User: The target is an antirepressor from Enterococcus.

Target sequence: MNQMQIIEFYNQRLLTTEQLAEFYEATEKQIKQNFNNNKEKFIEGKHFYRLEGQQLKDFKNRVENFDLVGKNANQLILYTKQGASRHSKMLGTDRAWDMFDELEENYFNPKQQIKIPTTPRELIQLALAGNEETNQRVDEIEERLVDIEENKLITTEDKGTIDRAIRKKVYQICKEQHLGQNAKGMLYQDLGSSIKQLFNVPNRGRIKDKDFRKALNFINSWEPSSVTKERINQIQTELEM

Starting binder: SLEMPPDAGRRYSAKIRALARARTPAELQRLTFEAIDILLSAAEDMKRAGLQVDPADVDYDYEQIQRLAFEVAVRNQ

Predicted structure:
């Protein structure tokens, strides 16, 4: 990993076919065949960039060491992190998946990489010569991005954490108040309904990621409704009879 | 990165190729905003269809468009 020549172009780190092949312990032919046979799964600008003509000349002029690019090549493909991920999936071995994880941590996003802060707005304004029209369009874009972020749902793992918190809370109440198994079910139904009502969701898997901590706090401080308490008392009185 | 439906993915790839080849400030501006609109519309359409959309995938693609636009702007100076 530390011996791999760093290629930075389009303000990101990229990999050639040769580098990708070397890292995955595959041949360049295998990488080229995977790409050519699965082109519909690779999107230019997302998984790779094809440099040719003037773009290739510009790239060669900016990269002082061209050992990775043939002197007579008329095209160069540079893979992004996502393109490398697609290749690891197509190779399909546990080794290839592990190797991509190493690339992601050590080449694409190294822990010691110094990143000069440039916000998305700054990048667009520098590229597009900011004015009132472009600023308004960027504002609209950022609102759409915020909407996408706000509607992100909790992960399956986080749902499991919520489910465990519910179980812990119901167990705690049953232990403290010496309640039986019938009361346990009523407490689950009450807490479950309260969560759905508070977060306006049809089920706990639809809780938004931004609400995760609020859900845990609600469960931790939750107390059964007066109706549920009365029903529990009524059932326990009947069982003692 | 966002895993777009095939039709949106093809439109996006074509737009990115055009953006990379832009020669004028007007072309660069138009193509940049068009690429962003394809990305965000795909994400919004997927959410309306009930598919899970990870905002980090959208943010990654948005950032890549900006980086490409910046590089093209520098190239054209």
């Amino acid at each position: 990993m530390n011996q791999m020549q760093i290629i930075e172009f389009y303000n990101q780190r990229l990999l050639t076919t040769e580098q990708l092949a070397e890292f995955y312990e595959a041949t360049e032919k295998q990488i080229k065949q995977n790409f050519n046979n699965n082109k519909e799964k690779f999107i230019e600008g997302k998984h790779f960039y094809r440099l040719e003509g003037q773009q290739l000349k510009d790239f060669k002029n900016r990269v002082e060491n061209f050992d990775l690019v043939g002197k007579n090549a008329n095209q160069l493909i540079l893979y992004t992190k996502q393109g490398a991920s697609r290749h690891s999936k197509m190779l399909g071995t546990d080794r290839a998946w592990d190797m991509f994880d190493e690339l992601e941590e050590n080449y694409f996003n190294p822990k010691q990489q110094i990143k000069i802060p440039t916000t998305p707005r700054e990048l667009i304004q520098l590229a597009l010569a900011g004015n009132e029209e472009t600023n308004q369009r960027v504002d609209e874009i950022e609102e759409r991005l915020v909407d996408i972020e706000e509607n992100k749902l909790i992960t399956t793992e986080d749902k499991g954490t919520i489910d465990r918190a519910i179980r812990k809370k119901v167990y705690q109440i049953c232990k403290e108040q010496h309640l039986g198994q019938n009361a346990k079910g009523m407490l689950y139904q009450d807490l479950g309904s309260s969560i759905k009502q508070l977060f306006n969701v049809p089920n706990r898997g639809r809780i938004k990621d931004k609400d995760f901590r609020k859900a845990l706090n609600f469960i931790n401080s939750w107390e059964p409704s007066s109706v549920t308490k009365e029903r529990i008392n009524q059932i326990q009185t009947e069982l003692e009879m | 990165s966002l895993e777009m439906p095939p039709d949106a993915g093809r439109r996006y790839s074509a737009k990115i190729r055009a953006l990379a080849r832009a020669r004028t400030p007007a072309e660069l501006q138009r193509l940049t905003f068009e690429a962003i609109d394809i990305l965000l519309s795909a994400a919004e359409d997927m959410k309306r269809a009930g598919l899970q959309v990870d905002p980090a995938d959208v943010d990654y693609d948005y950032e890549q468009i900006q980086r490409l636009a910046f590089e093209v702007a520098v190239r054209n100076q």

All structures and outcomes here are computed predictions, not experimental measurements.

The first design makes Y12L and I36L in the binder, where Y12 touches target I43 and I36 touches target I141. What happens?

Expert: Predicted binding is reduced. The binder cannot be placed reliably, so neither the cause nor the responsible mutation is clear. The starting binder remains the parent, the design that further mutations build on.

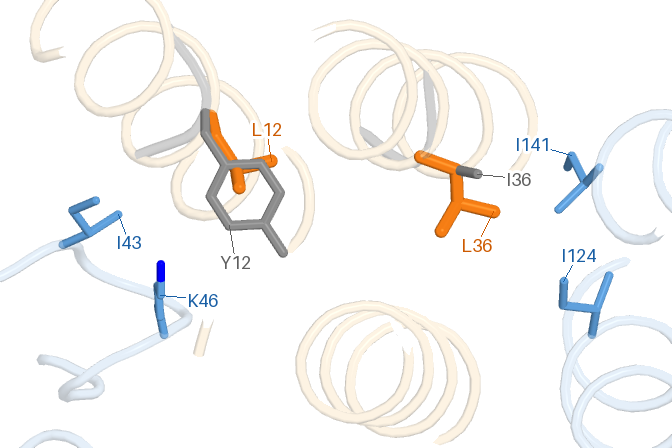
Y12L and I36L overlaid on the parent's pose near target I43, K46, I124 and I141, with old side chains gray, new ones orange and target residues blue. Here and below, any dashes link polar atoms that lie close in one sampled model; the description keeps to bonds found in a majority of the models.

User: What about L2F and I16V? The L2 backbone hydrogen-bonds to target K46, and I16 in helix 1 rests against target E44 and G45.

Expert: Predicted binding is about the same, so the parent stays. The pose shifts, neither new residue makes a lasting contact, and binder S1, E3 and Y12 lose theirs. This suggests the binder's N-terminal region contributes little.

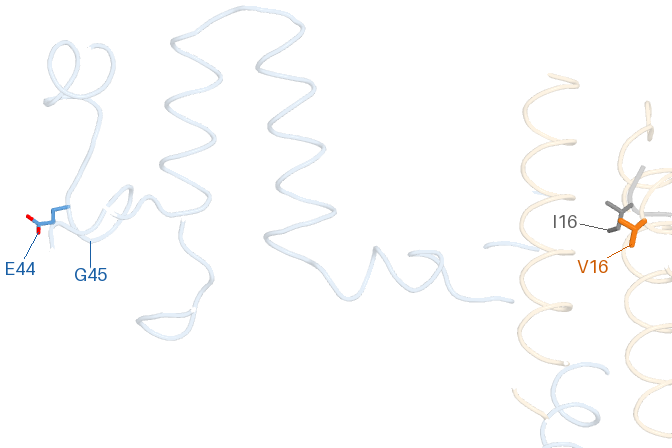
I16V beside target E44 and G45.

User: Next come Y62I and R67W in helix 3. Y62 sits among target P120, I124, I141 and L145, while R67 hydrogen-bonds to the backbone of target N11.

Expert: This pair is expected to reduce affinity and is dropped. No dependable pose emerges. Isoleucine may fill the tyrosine's hydrophobic site poorly, but R67W could also be responsible.

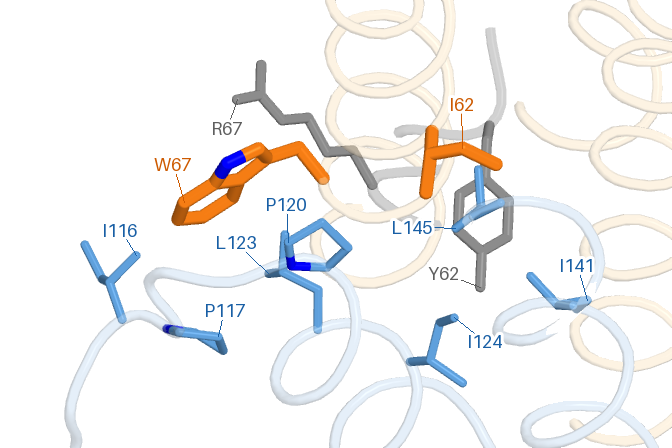
Y62I and R67W with target I116, P117, P120, L123, I124, I141 and L145.

User: And the loop mutations E3D and R23H? E3 forms a salt bridge with target R86, and R23 has no regular partner.

Expert: Predicted binding is essentially unchanged, and neither is kept. D3 preserves the charge and the bridge, and H23 stays free, which probably explains the tie. Binder Y62 loses touch with target P120 at no apparent cost.

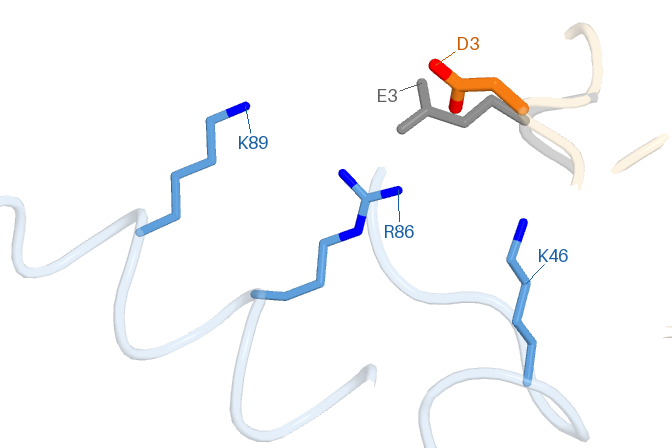
E3D near target K46, R86 and K89.

User: How do L28I and Q66A fare? L28 in helix 2 touches target L128. Q66 in helix 3 lies against target P120, L123 and I124 and hydrogen-bonds to the P120 backbone.

Expert: Predicted binding is improved, and this design becomes the parent. Both residues keep their neighbors, though A66 lacks the hydrogen bond. Binder E44 and E63 now reach target I148 and P120, respectively, while binder S1, E3 and Y12 lose contacts. Small, nonpolar alanine may suit this hydrophobic patch better than glutamine, but its effect cannot be separated from that of L28I.

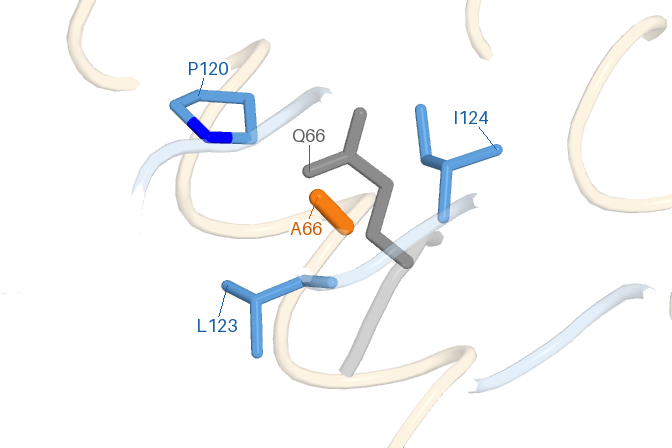
Q66A with target P120, L123 and I124.

User: What do A20E and K47Q do? A20 has no stable contact in this parent. K47 in helix 2 touches target N151, and its backbone hydrogen-bonds to target R206.

Expert: They are expected to enhance affinity greatly, and both pass into the new parent. Q47 nestles against target I148 and N151 and hydrogen-bonds to their backbones. Binder A43 and V58 gain contact with I148, and the binder's R48 backbone bonds to R206. A neutral amide plausibly suits the end of this target helix. Since E20 has no steady partner, K47Q is the likelier contributor, though it is not tested alone.

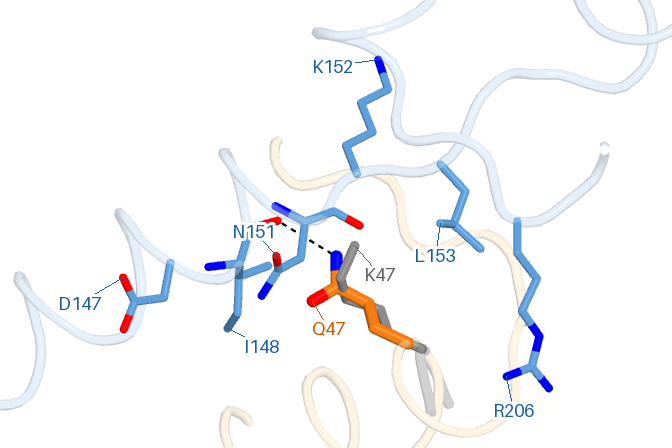
K47Q with target D147, I148, N151, K152, L153 and R206.

User: Now take I36N and Q52F. I36 touches target I141, and loop residue Q52 hydrogen-bonds to the backbone of target L153.

Expert: Predicted binding holds level, so the parent stands. N36 still meets I141, and F52 lies along target K152, L153 and T155. The added packing may offset the lost hydrogen bond and the greater polarity at position 36.

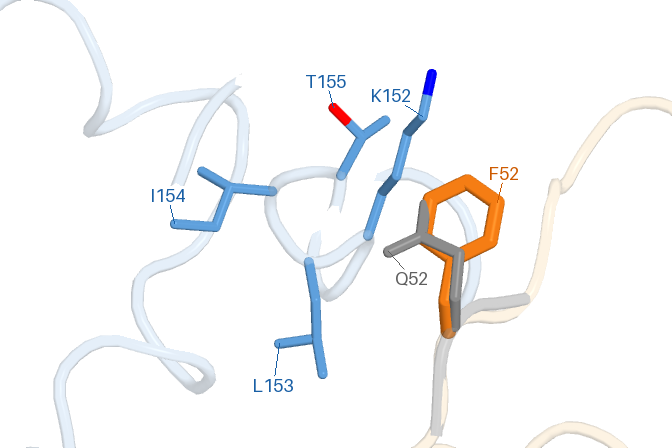
Q52F beside target K152, L153, I154 and T155.

User: What about D37E and L51R? D37 in helix 2 forms a salt bridge with target R144, and loop residue L51 grazes target L153.

Expert: Expected affinity hardly moves, and both are left behind. E37 keeps the bridge and R51 stays peripheral, although binder S41 loses its hydrogen bond to R144. Either acid seems able to pair with this arginine.

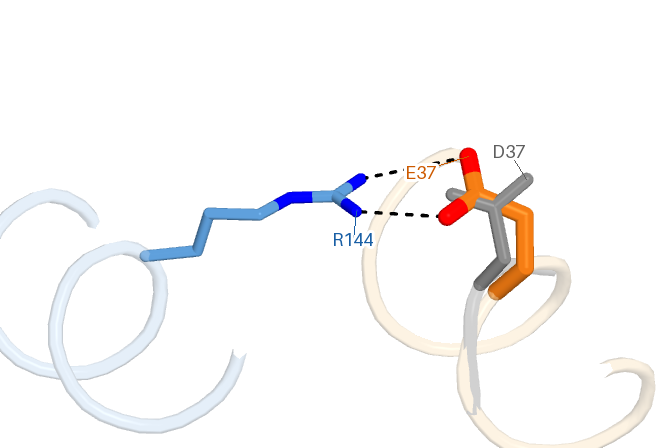
D37E with target R144.

User: And S13D with Q29S? S13 in helix 1 has no consistent contact, and Q29 in helix 2 touches target L128.

Expert: Predicted binding is effectively unchanged, as is the parent. D13 finds no partner and S29 still reaches L128, so glutamine's length appears unnecessary there.

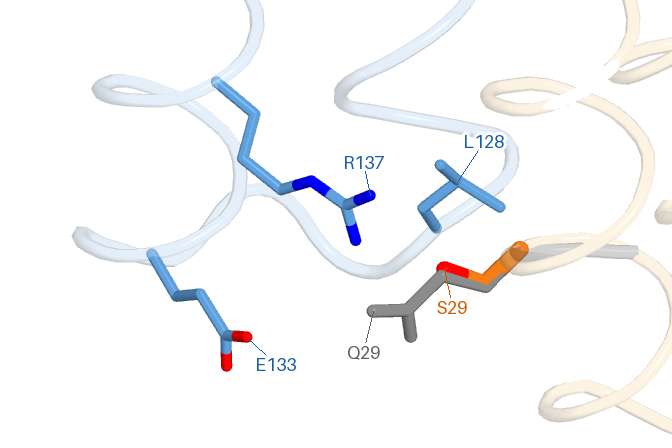
Q29S near target L128, E133 and R137.

User: Suppose Q29W is paired with D37E, changing the residues that meet target L128 and R144?

Expert: The predicted affinity is similar to the parent's, and neither is adopted. W29 spreads over target L128, E133 and R137 and hydrogen-bonds to T134, while E37 retains the bridge. Binder S41 and A43 lose their contacts with target R144 and I148. Gains and losses may cancel, or position 29 may simply matter little.

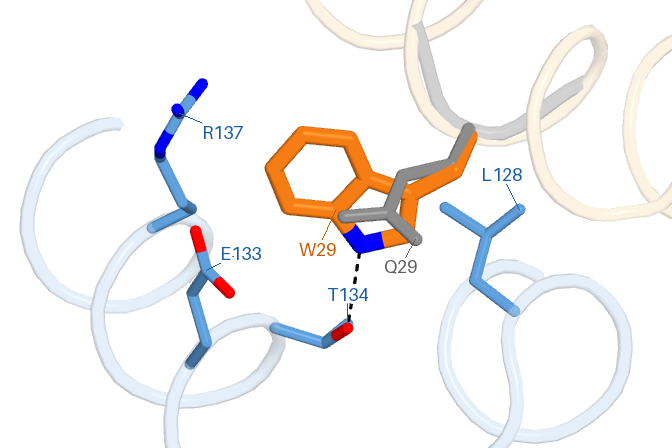
Q29W with target L128, E133, T134 and R137.

User: How about F33D and G50N? F33 in helix 2 rests on target L128, R137 and I141, while loop residue G50 brushes target L153 and R206.

Expert: Predicted binding is reduced, so the parent is retained. D33 forms a salt bridge with R137 but gives up L128 and I141. N50 leans on R206, which loses its bond to the binder's R48 backbone. A charge pair probably cannot replace the ring's hydrophobic coverage, though G50N may share the blame.

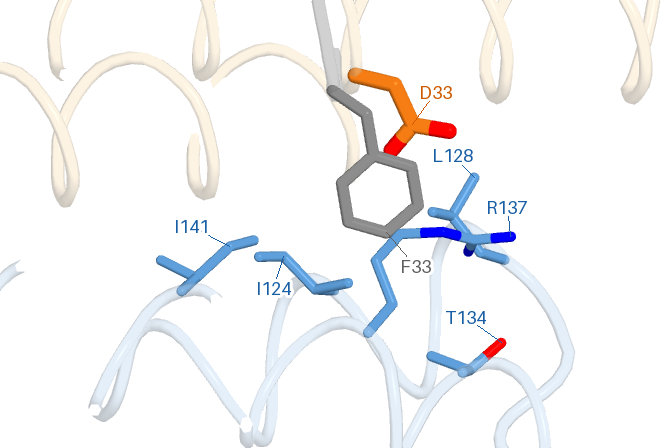
F33D with target I124, L128, T134, R137 and I141.

User: What follows from D59W and F70V in helix 3? D59 only skims target L145, and F70 contacts target L123 and L126.

Expert: No real change in binding is predicted, and the pair is set aside. W59 touches target P120, E142 and L145 and hydrogen-bonds to E149. V70 keeps both leucines and adds target A127, so a smaller hydrophobe may suffice. The contacts do not explain why the additions bring no benefit.

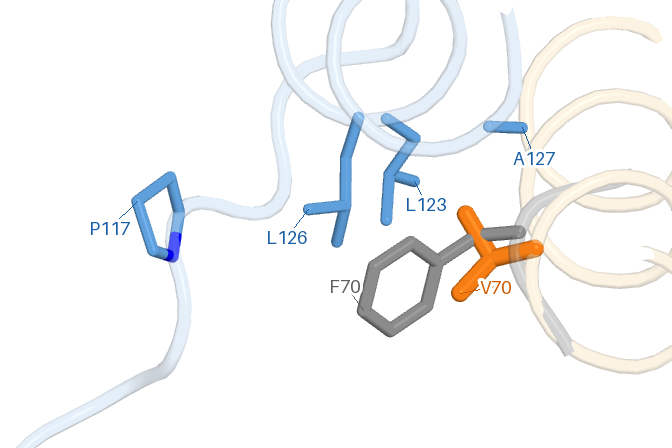
F70V near target P117, L123, L126 and A127.

User: Consider A49Q and P55W. The A49 backbone hydrogen-bonds to target R206, and P55 in helix 3 meets target E149 and K152.

Expert: These are expected to reduce affinity and are discarded. Q49 scarcely reaches R206, while W55 lies against target L145, I148 and E149. Binder Q47 loses its bond to target N151, binder R48 its bond to R206, and binder V58 its contact with I148. Added bulk at either position may unsettle this end of the interface.

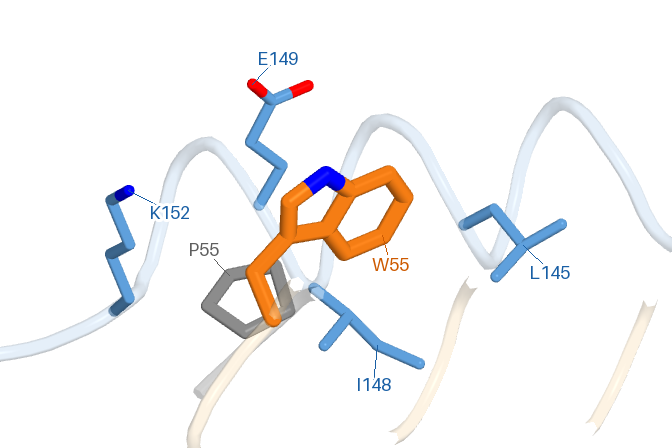
P55W with target L145, I148, E149 and K152.

User: What about Q47R and E63R? Q47 bonds to the backbones of target I148 and N151, and E63 in helix 3 touches target P120.

Expert: Predicted binding falls, and the parent stays. R63 still touches P120. R47 contacts N151 without the backbone hydrogen bonds, and binder A43 leaves I148. Lysine also lacks those bonds, which supports a preference for glutamine here, although the charge reversal at 63 could contribute.

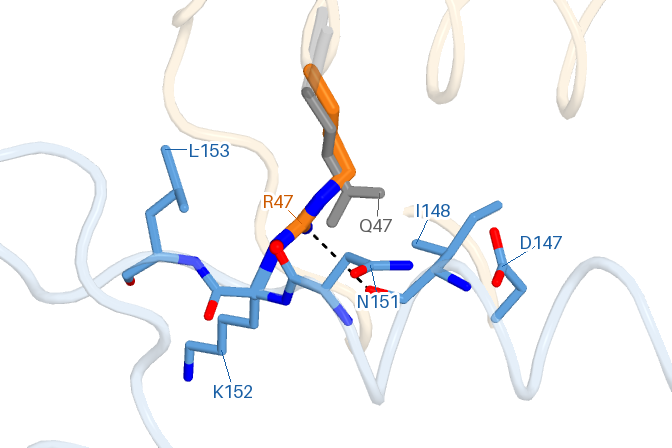
Q47R with target D147, I148, N151, K152 and L153.

User: And L40W with P55Y? L40 in helix 2 sits against target I141, R144 and L145, and P55 against target E149 and K152.

Expert: Predicted binding is sharply reduced, and neither is kept. There is no trustworthy pose to inspect. Tryptophan may crowd the leucine's central site, but both designs with an aromatic residue at 55 lose ground, so P55Y is also suspect.

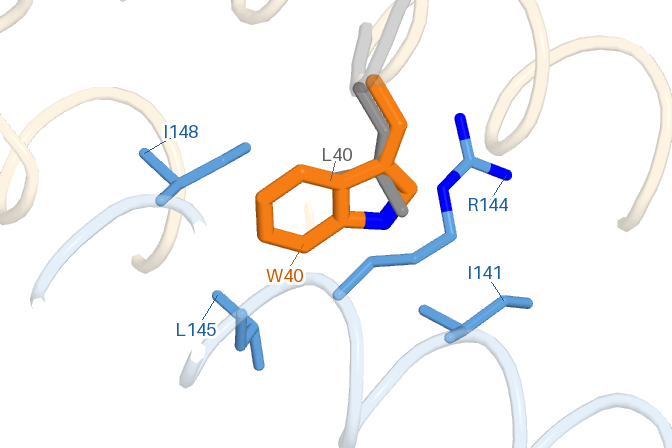
L40W with target I141, R144, L145 and I148.

User: Which design is best overall?

Expert: The one carrying A20E, L28I, K47Q and Q66A. Its predicted binding is much improved over the start, and its interface is modelled with confidence.

Final binder: SLEMPPDAGRRYSAKIRALERARTPAEIQRLTFEAIDILLSAAEDMQRAGLQVDPADVDYDYEQIARLAFEVAVRNQ

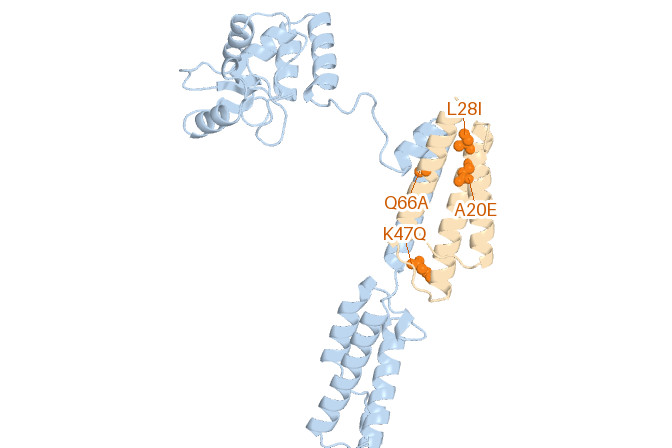
The final complex, with the target pale blue, the binder pale orange and side chains that differ from the start as orange spheres.

User: What does this target want from a binder?

Expert: The predictions favor a largely nonpolar face on binder helices 2 and 3. F33, L40 and Y62 together cover target P120, I124, L128, I141 and L145. A small A66, introduced alongside I28, fits against target P120, L123 and I124. Polar groups complete the interface: an acid at binder position 37 pairs with target R144, glutamine at 47 bonds to the backbone of target I148 and N151, and the binder backbone at 48 and 49 engages target R206.

Binder positions 29, 36, 52 and 70 tolerate the substitutions tried, and extra contacts alone do not ensure better predicted binding. With the caution that every mutation comes paired with another, the predictions argue against an acid at 33, a bulky ring at 40 or 55, a long basic side chain at 47, and shrinking the tyrosine at 62.